Design review: a nanobody against a bacterial TNase-like domain

The target is a TNase-like domain-containing protein from Bacteria, and the stretch used here may be only one domain of it. What this review calls structure, contact or binding effect is a computed prediction, not a laboratory measurement. Target residues are always labelled as such; other residues belong to the binder, a nanobody of 118 residues. Both chains are numbered sequentially from their first residue, so the nanobody numbers do not follow an antibody scheme.

Target sequence: MSYKYEYTNCKVKKIVDGDTIDIDIDLGFDCWLHNQRIRLAGIDTPESRTRNIDEKALGLAAKRRLKEVCKGTIKLVSHGRDKYGRILGTIFTPEGTDICFLLIEEGHAVEYHGGTKKIWA

Starting design: QVQLVESGGGLVQAGGSLRLSCAASGSSISNYFIGWYRQAPGKQRDFLAVITRIDTTYYADSVKGRFTISRDNAKNTAYLQMNSLKVEDTAVYYCAALQFRGGVTAYWGQGTQVTVSS

Predicted structure:
């Protein structure tokens, strides 16, 4: 059985990139995890802090779109942490819209395929 | 694969308006984000505006409120409406068809000159 942890009251503090946000997570009982970095699970978006003007334009569009859809409270579904200590998560609007899926549908993100294994010869 | 040709550039007085067109062939623009950029002599190419596949638009701060990006998928053409033009807007203007598929692919037009005189 895989564990699924859901946090229905999260406040967005910063949009770092089109696939990365910082949030405060309500744990209940007046306990909060503050300023937690979330990597959006299963997607990749263009980098907004690159010298490549084409990628930067697309990255800024994705970042601004994420800011638009993350106004106010969001739900986090946690899938654990990555090797950098960020929470791997799927996020939802209060109305139940899967924000990760929305970004893919709008052309801001691609599904992350886990990469191609290098074949060691 | 997609080829882009800009048109509509020229000489215009400051305060004037101009509409640039970006005609595509070889593929439908509905498959791409379309961006507009410009490059003044001796400067790097600057981002101006982008329109997504669902017609959401984003602008550089320097042109927000003055420039409007749009497209007509039936004519396979994107547009840049430029109002309240300033001498500083003088540049070669480029459109680009953009895709993100784990990396960015960009297809560029050849550019159209816009010259704003005082």
């Amino acid at each position: 059985m895989s564990y699924k942890y859901e946090y229905t009251n999260c406040k967005v503090k910063k949009i770092v990139d089109g696939d990365t946000i910082d949030i405060d997570i309500d744990l209940g009982f007046d306990c909060w995890l503050h300023n937690q970095r979330i990597r959006l699970a299963g997607i990749d978006t263009p980098e907004s802090r690159t010298r490549n003007i084409d990628e930067k334009a697309l990255g800024l569009a994705a970042k601004r779109r994420l800011k638009e859809v993350c106004k106010g409270t969001i739900k986090l579904v946690s899938h654990g942490r990555d090797k950098y200590g960020r929470i791997l998560g799927t996020i939802f609007t209060p109305e139940g819209t899967d924000i990760c899926f929305l970004l893919i549908e709008e052309g801001h993100a691609v599904e992350y395929h886990g990469g191609t294994k290098k074949i060691w010869a | 694969q997609v080829q882009l040709v800009e048109s509509g550039g020229g000489l215009v007085q400051a305060g004037g308006s101009l509409r640039l067109s970006c005609a595509a062939s070889g593929s439908s623009i509905s498959n791409y984000f379309i961006g507009w950029y410009r490059q003044a002599p001796g400067k790097q190419r600057d981002f101006l505006a982008v329109i997504t596949r669902i017609d959401t638009t984003y602008y550089a701060d320097s042109v927000k409120g003055r420039f409007t990006i749009s497209r007509d998928n039936a004519k396979n053409t994107a547009y840049l409406q430029m109002n309240s033009l300033k001498v500083e807007d003088t540049a070669v203007y480029y459109c680009a068809a953009l895709q993100f598929r784990g990396g960015v692919t960009a297809y560029w037009g050849q550019g159209t000159q816009v010259t704003v005189s005082s």

In the starting model, the nanobody sits against a surface built from target helices and the loops beside them. CDR3 does much of the work. Phe100 lies among target Asp44, Thr45, Pro46 and Val110, while Leu98, Val104 and Ala106 gather around target Asp54, with Leu98 and Val104 also meeting Leu58. From CDR1, Phe33 covers target Leu58, Gly107 and His108. CDR2 contributes Ile54, against target Glu106, and Tyr58, against target Ala61 and Arg64. Framework residues join in: Tyr37, Arg45 and Trp108 meet target Ile53, Trp108 also touches Asp54, and Phe47 rests on Ala57. One framework residue, Lys64, is near target Arg64, where two positive charges face each other. The site is therefore mixed, with nonpolar patches bordered by charged side chains.

1. The first step makes the mutation Phe100Leu in CDR3, and predicted affinity is lower, so the starting design remains the template. Phe100 touches target Asp44, Thr45, Pro46 and Val110. Leu100 keeps Pro46 and Val110 and picks up Ala109 and Trp120, but gives up Asp44 and Thr45; elsewhere, Trp108 loses its contact with target Asp54. A likely reason is that leucine, though nonpolar, is smaller than phenylalanine and has no aromatic ring to fill this spot.

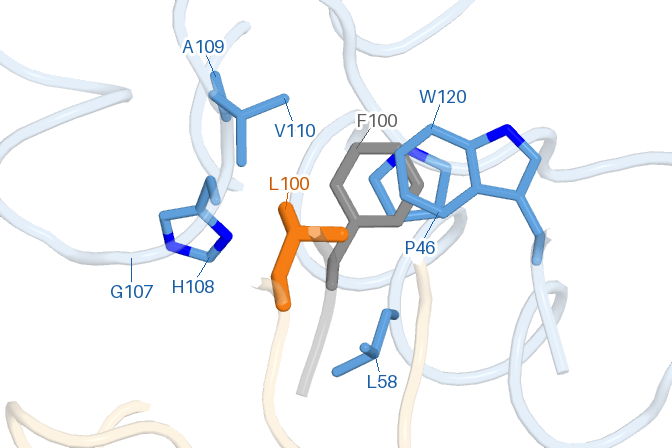
Phe100Leu, with the old side chain in gray, the new one in orange, and target residues Pro46, Leu58, Gly107, His108, Ala109, Val110 and Trp120 in blue. These views use one predicted model apiece and draw its polar contacts as dashes; the discussion ignores those that don't recur across predictions.

2. Next comes Gln99Phe, one position earlier in CDR3, and it is computed to be strongly unfavorable; the template is unchanged. Gln99 only grazes target Leu58, so there is little direct contact to lose. With Phe99, the model no longer settles on a reliable placement of the nanobody, and no contacts can be read from it. The contacts of Gln99 do not explain so large an effect.

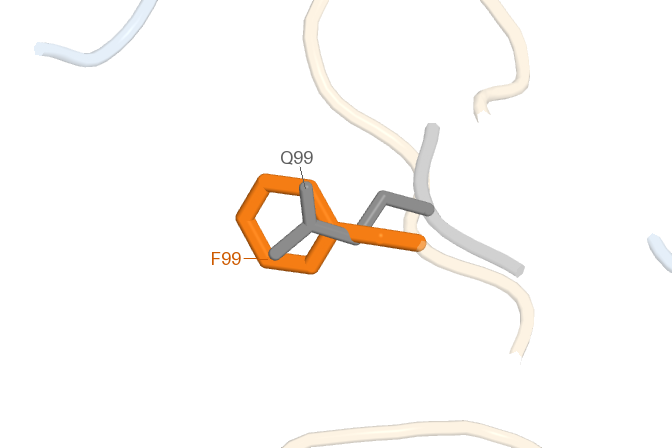
Gln99Phe, with no target residue close enough to be drawn.

3. This step pairs Ile34Met in CDR1 with Ile54Val in CDR2. The modelled interface is about as good as before, and the template stays. Residue 34 has no lasting contact with the target as either isoleucine or methionine. Residue 54 touches target Glu106 in both forms. Valine is slightly smaller than isoleucine but equally nonpolar, which may be why the exchange is tolerated.

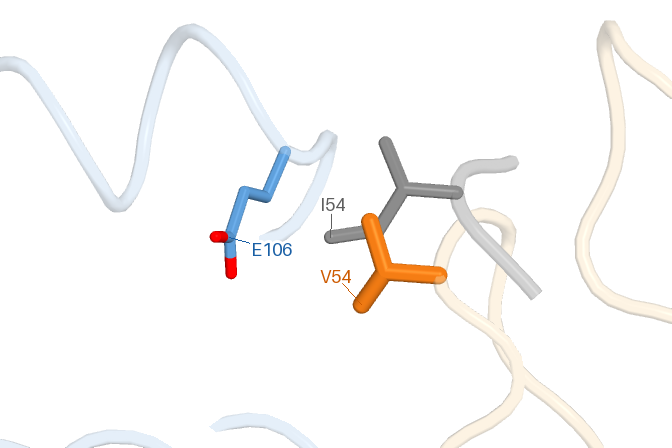
Ile54Val beside target residue Glu106.

4. Tyr58Asn + Phe100Pro changes CDR2 and CDR3 together and is predicted to diminish binding greatly, so the template again holds. Tyr58 lies on target Ala61 and Arg64, and Phe100 on Asp44, Thr45, Pro46 and Val110. The altered design has no dependable predicted placement, so its new contacts are unknown. Both mutations remove an aromatic ring from the interface, a plausible source of the loss, but the pair cannot show which one matters more.

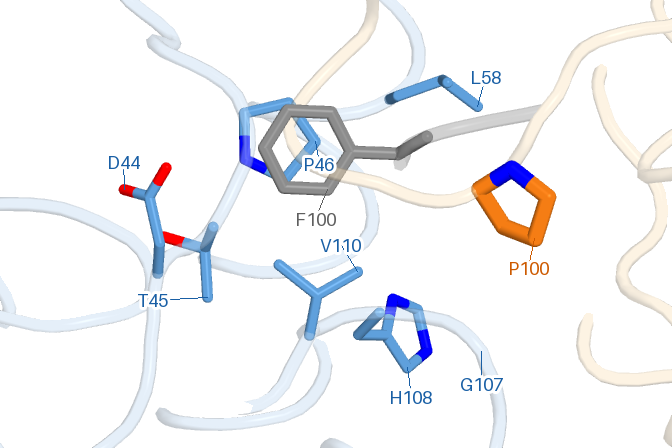
Phe100Pro laid onto the earlier design's pose, near target residues Asp44, Thr45, Pro46, Leu58, Gly107, His108 and Val110.

5. Ile54Val returns, now joined by Val104Ala in CDR3, and predicted affinity is higher. Both mutations are carried forward in a new template. Val54 still touches target Glu106. Ala104 keeps target Asp54 and Glu55 but no longer reaches Leu58, and Trp108 loses Asp54. The contact changes are mostly losses, so they do not explain the gain. Ile54Val made little difference alongside Ile34Met, which hints that Val104Ala may matter here, but neither mutation has been tested alone.

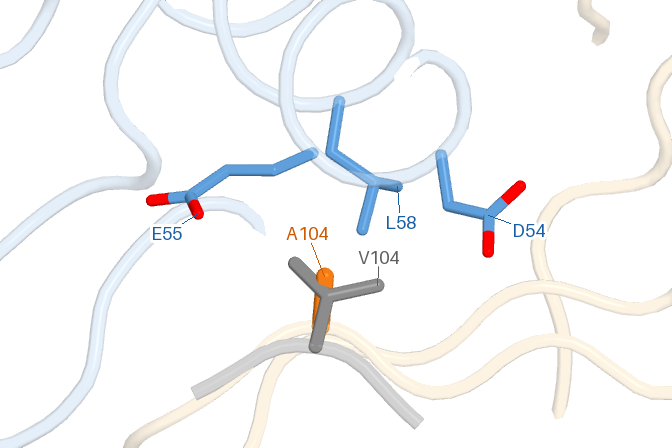
Val104Ala near target residues Asp54, Glu55 and Leu58.

6. Phe100Asp puts a negative charge at the tip of CDR3, and the modelled interface deteriorates badly; the template from the previous step remains. Phe100 still sits among target Asp44, Thr45, Pro46 and Val110. Asp100 leaves the model without a trustworthy placement. The probable reason is charge: an acidic side chain would be unwelcome near target Asp44, and it is a poor match for the nonpolar Pro46 and Val110.

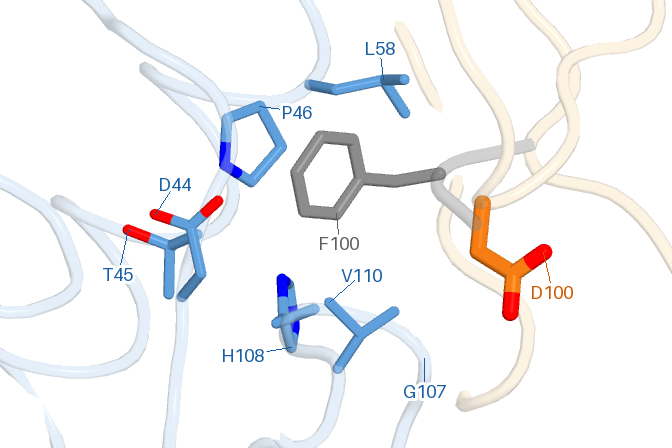
Phe100Asp laid onto the earlier design's pose, near target residues Asp44, Thr45, Pro46, Leu58, Gly107, His108 and Val110.

7. Phe100Lys + Gly102Ala tries the opposite charge at position 100 and a small addition two residues along. The pair is computed to be highly unfavorable, and the template does not change. Phe100 has the same four target neighbors as before, while Gly102 makes only fleeting contact with target Val110 and Lys117. No reliable arrangement emerges for the altered design. Lysine could in principle attract target Asp44, but it cannot replace an aromatic ring beside Pro46 and Val110; how much Gly102Ala adds to the damage is unresolved.

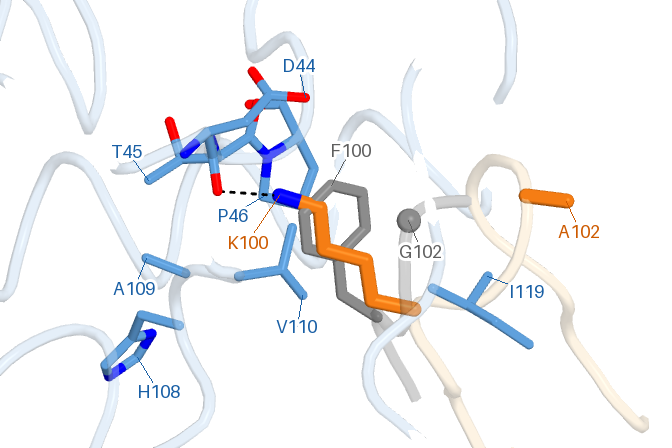
Phe100Lys and Gly102Ala near target residues Asp44, Thr45, Pro46, His108, Ala109, Val110 and Ile119.

8. In CDR2, Tyr58Arg is predicted to diminish binding by a wide margin, leaving the template in place. In this template Tyr58 makes only light contact with target Arg64. The arginine version has no consistent predicted placement. Here the mutation stands alone, and a simple explanation is available: a positive side chain is brought toward target Arg64 and Arg65, which are positive too.

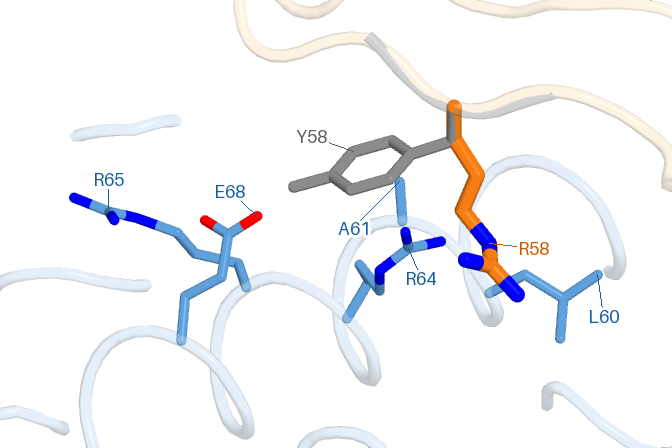
Tyr58Arg laid onto the earlier design's pose, near target residues Leu60, Ala61, Arg64, Arg65 and Glu68.

9. Phe33Gly + Phe100Gln alters CDR1 and CDR3 at once. Predicted affinity is far lower, and the template is kept. Phe33 covers target Leu58, Gly107 and His108, and Phe100 covers Asp44, Thr45, Pro46 and Val110. Neither replacement can be placed with confidence. The design gives up two aromatic side chains, one for no side chain at all and one for a polar chain, which probably leaves nonpolar target surface poorly covered. The two effects cannot be separated.

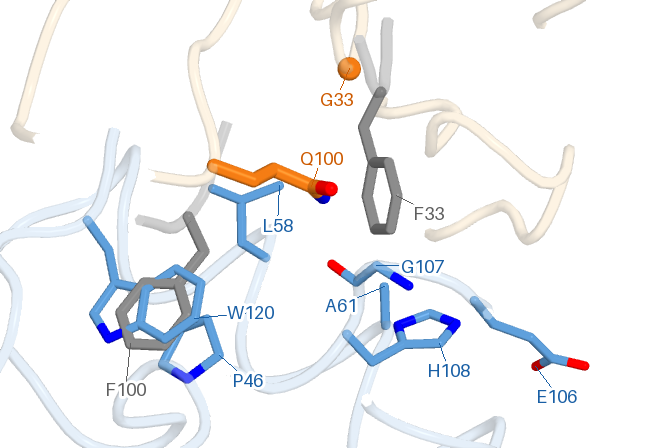
Phe100Gln and Phe33Gly near target residues Pro46, Leu58, Ala61, Glu106, Gly107, His108 and Trp120.

10. With Tyr58Ile + Phe100Leu, the modelled interface deteriorates, though it can still be placed, and the template stands. Ile58 touches target Leu60, Ala61 and Arg64, more than Tyr58 did, and the backbone of neighboring Thr57 gains a hydrogen bond to target Arg64. Leu100, however, touches only Pro46 and His108, losing Asp44, Thr45 and Val110. Phe100Leu was also unfavorable by itself in the starting design, so the poorer fit at position 100 may outweigh the CDR2 gains; Tyr58Ile alone remains untested.

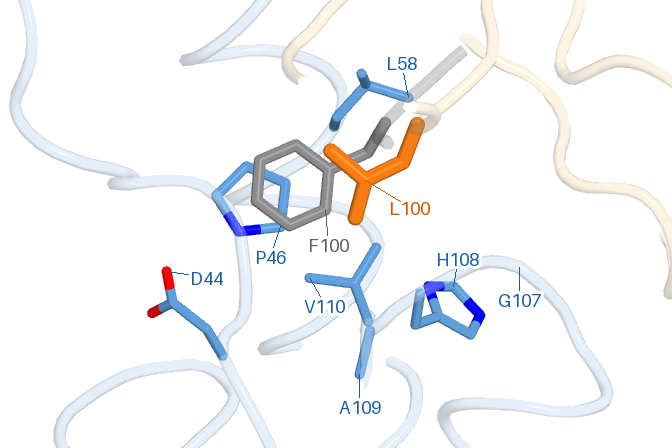
Phe100Leu near target residues Asp44, Pro46, Leu58, Gly107, His108, Ala109 and Val110.

11. Val50Ser + Arg101Val, in CDR2 and CDR3, is computed to be very unfavorable, so the template is retained. Both original residues sit at the margin: Val50 brushes target Ala57 and Ala61, and Arg101 brushes Val110. The new version yields no reliable placement. Serine is more polar than valine and may suit the alanines less well, but such light contacts do not account for the size of the loss, nor does the pair reveal which mutation causes it.

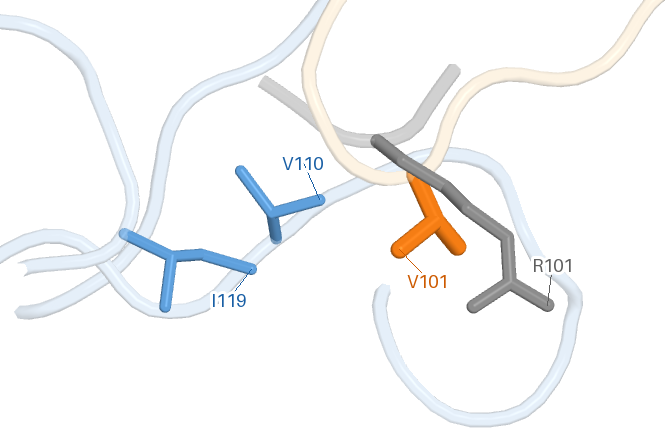
Arg101Val laid onto the earlier design's pose, near target residues Val110 and Ile119.

12. Phe100Tyr is predicted to boost binding, and it enters the template. The ring stays among target Thr45, Pro46 and Val110 and adds contact with Leu58. Where Phe100 merely touched Asp44, Tyr100 forms a hydrogen bond with it. The likely benefit is that tyrosine keeps the aromatic character of phenylalanine while adding a polar group that can partner the acidic Asp44.

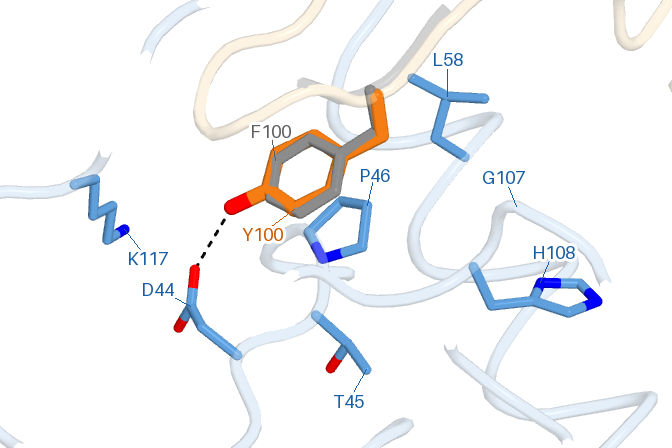
Phe100Tyr near target residues Asp44, Thr45, Pro46, Leu58, Gly107, His108 and Lys117.

13. Phe33His + Asp55Gly, in CDR1 and CDR2, improves the modelled interface, and both mutations join the template. Phe33 touches target Leu58, Ala61, Gly107 and His108. His33 retains Leu58 and His108, and its side chain makes a hydrogen bond to the backbone of Gly107. Residue 55 has no lasting target contact before or after. Nearby, Thr52 gains Ala61 and Val54 gains Arg65, while Leu98 loses Asp54. Histidine's mix of ring and polarity plausibly helps, but the share due to Asp55Gly is unknown.

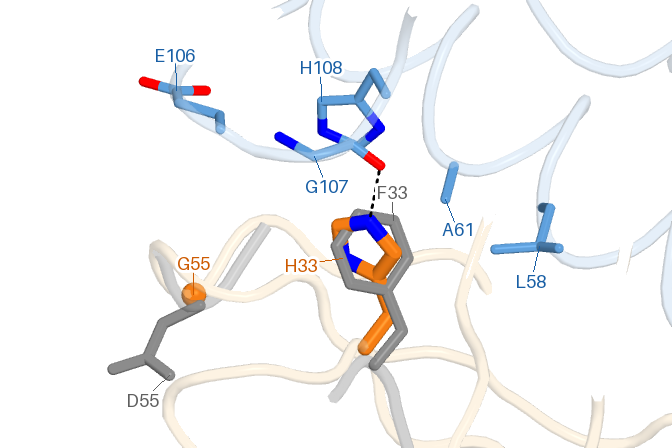
Phe33His and Asp55Gly near target residues Leu58, Ala61, Glu106, Gly107 and His108.

14. Val54Asp, in CDR2, makes predicted affinity much lower, and the template is unchanged. Val54 touches target Arg65 and Glu106. Asp54 still does, and it gains a salt bridge with Arg65 and a hydrogen bond to His108. It also stands close to two acidic target residues, Glu68 and Glu106. Leu98 regains target Asp54, but His33 loses His108. Repulsion between negative charges probably costs more than the new salt bridge returns.

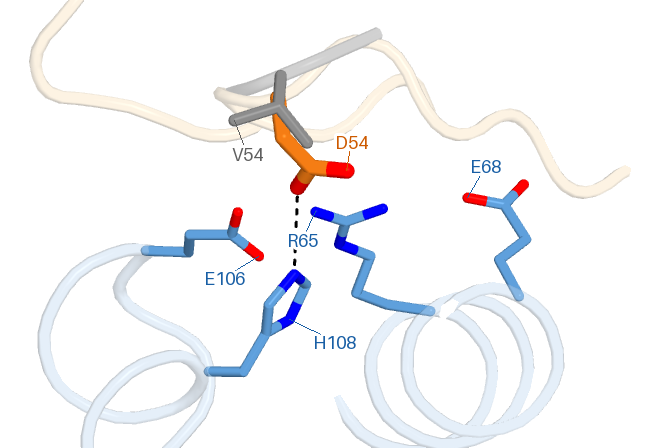
Val54Asp near target residues Arg65, Glu68, Glu106 and His108.

15. Tyr100Met is computed to be strongly unfavorable, and the template keeps its tyrosine. Met100 touches only target Pro46 and Val110; the hydrogen bond to Asp44 and the contacts with Thr45 and Leu58 disappear. Ala104 also loses target Asp54, while the side chain of Arg53 gains a hydrogen bond to the backbone of Glu106. Methionine is nonpolar but not aromatic, so the missing ring is a reasonable explanation.

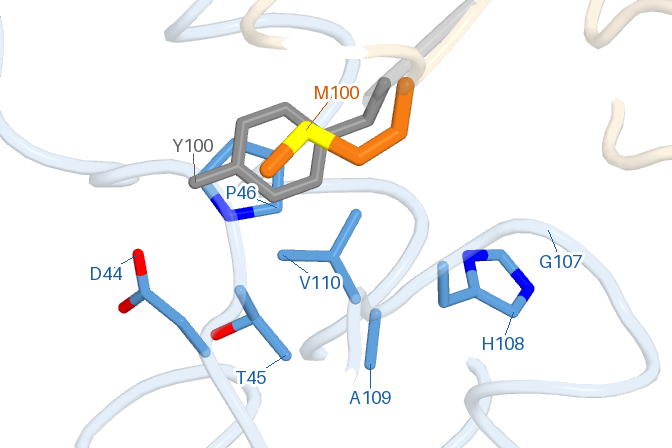
Tyr100Met near target residues Asp44, Thr45, Pro46, Gly107, His108, Ala109 and Val110.

16. Tyr100Trp + Arg101Phe leaves predicted affinity essentially level, and the template is not replaced. The side chain of Trp100 forms a hydrogen bond to the backbone of target Asp44 and touches Thr45, Pro46, Glu55, Leu58 and Ala109, though no longer Val110. Phe101 lightly meets Val110, Lys118, Ile119 and Trp120, where Arg101 met only Val110. A larger aromatic ring seems acceptable at position 100, although the paired mutation could be masking a small effect.

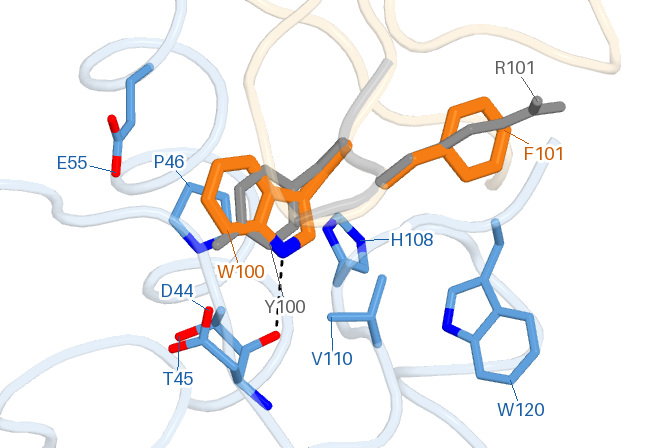
Tyr100Trp and Arg101Phe near target residues Asp44, Thr45, Pro46, Glu55, His108, Val110 and Trp120.

17. Tyr100Phe takes position 100 back to its original residue, now within the improved template, and is predicted to be neutral; tyrosine stays. Phe100 keeps target Thr45, Pro46 and Val110 but loses the hydrogen bond to Asp44 and the contact with Leu58. The same exchange in the other direction was favorable before His33 and Gly55 were present. The hydroxyl's predicted value may therefore depend on its surroundings, whereas the ring is common to both versions.

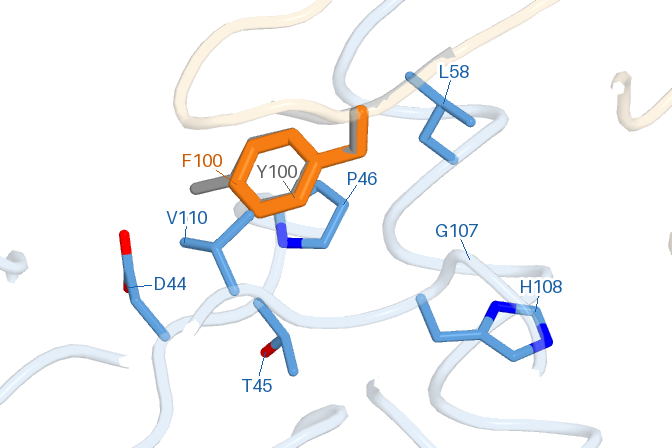
Tyr100Phe near target residues Asp44, Thr45, Pro46, Leu58, Gly107, His108 and Val110.

The best design is thus the template from step 13, which combines Phe33His, Ile54Val, Asp55Gly, Phe100Tyr and Val104Ala. Its predicted affinity is far higher than that of the starting design, and its modelled interface is well defined. Whether it binds in reality is unknown.

Final design: QVQLVESGGGLVQAGGSLRLSCAASGSSISNYHIGWYRQAPGKQRDFLAVITRVGTTYYADSVKGRFTISRDNAKNTAYLQMNSLKVEDTAVYYCAALQYRGGATAYWGQGTQVTVSS

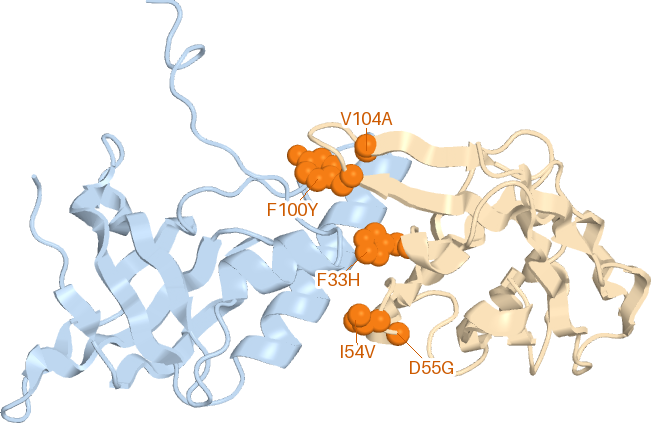
The whole final complex, with the target in pale blue, the binder in pale orange, and the side chains that differ from the start as orange spheres.

What this target wants, as far as the predictions go, is an aromatic side chain at position 100, set among target Asp44, Thr45, Pro46 and Val110. Tyrosine, phenylalanine and, in company with Arg101Phe, tryptophan all serve. Leucine and methionine fall short, aspartate fails alone, and lysine, glutamine and proline fail in combinations. Tyrosine's hydrogen bond to Asp44 is a possible bonus, not a firm requirement.

At position 33, the predictions favor histidine, which meets Leu58 and His108 and bonds to the backbone of Gly107, though its gain arrived together with Asp55Gly. Position 54 suits a small nonpolar side chain: valine is accepted beside Arg65 and Glu106, while aspartate is not, despite its salt bridge. At position 58, near Leu60 and Arg64, tyrosine is the safest choice and arginine is best avoided; asparagine and isoleucine were tried only with changes at position 100. Alanine at 104 belongs to a favorable pair, but its own contribution is unproven.

Around these positions, Thr56 bonds to target Glu68, and Tyr37, Arg45, Phe47 and Trp108 hold the helix near Ile53 and Ala57; none of these was varied. Gln99 is better left alone, and Val50 and Arg101 should not be changed together to serine and valine. The broad lesson is to match charge with care, since acidic and basic target residues lie close together here, and to keep aromatic surface where CDR3 meets Pro46.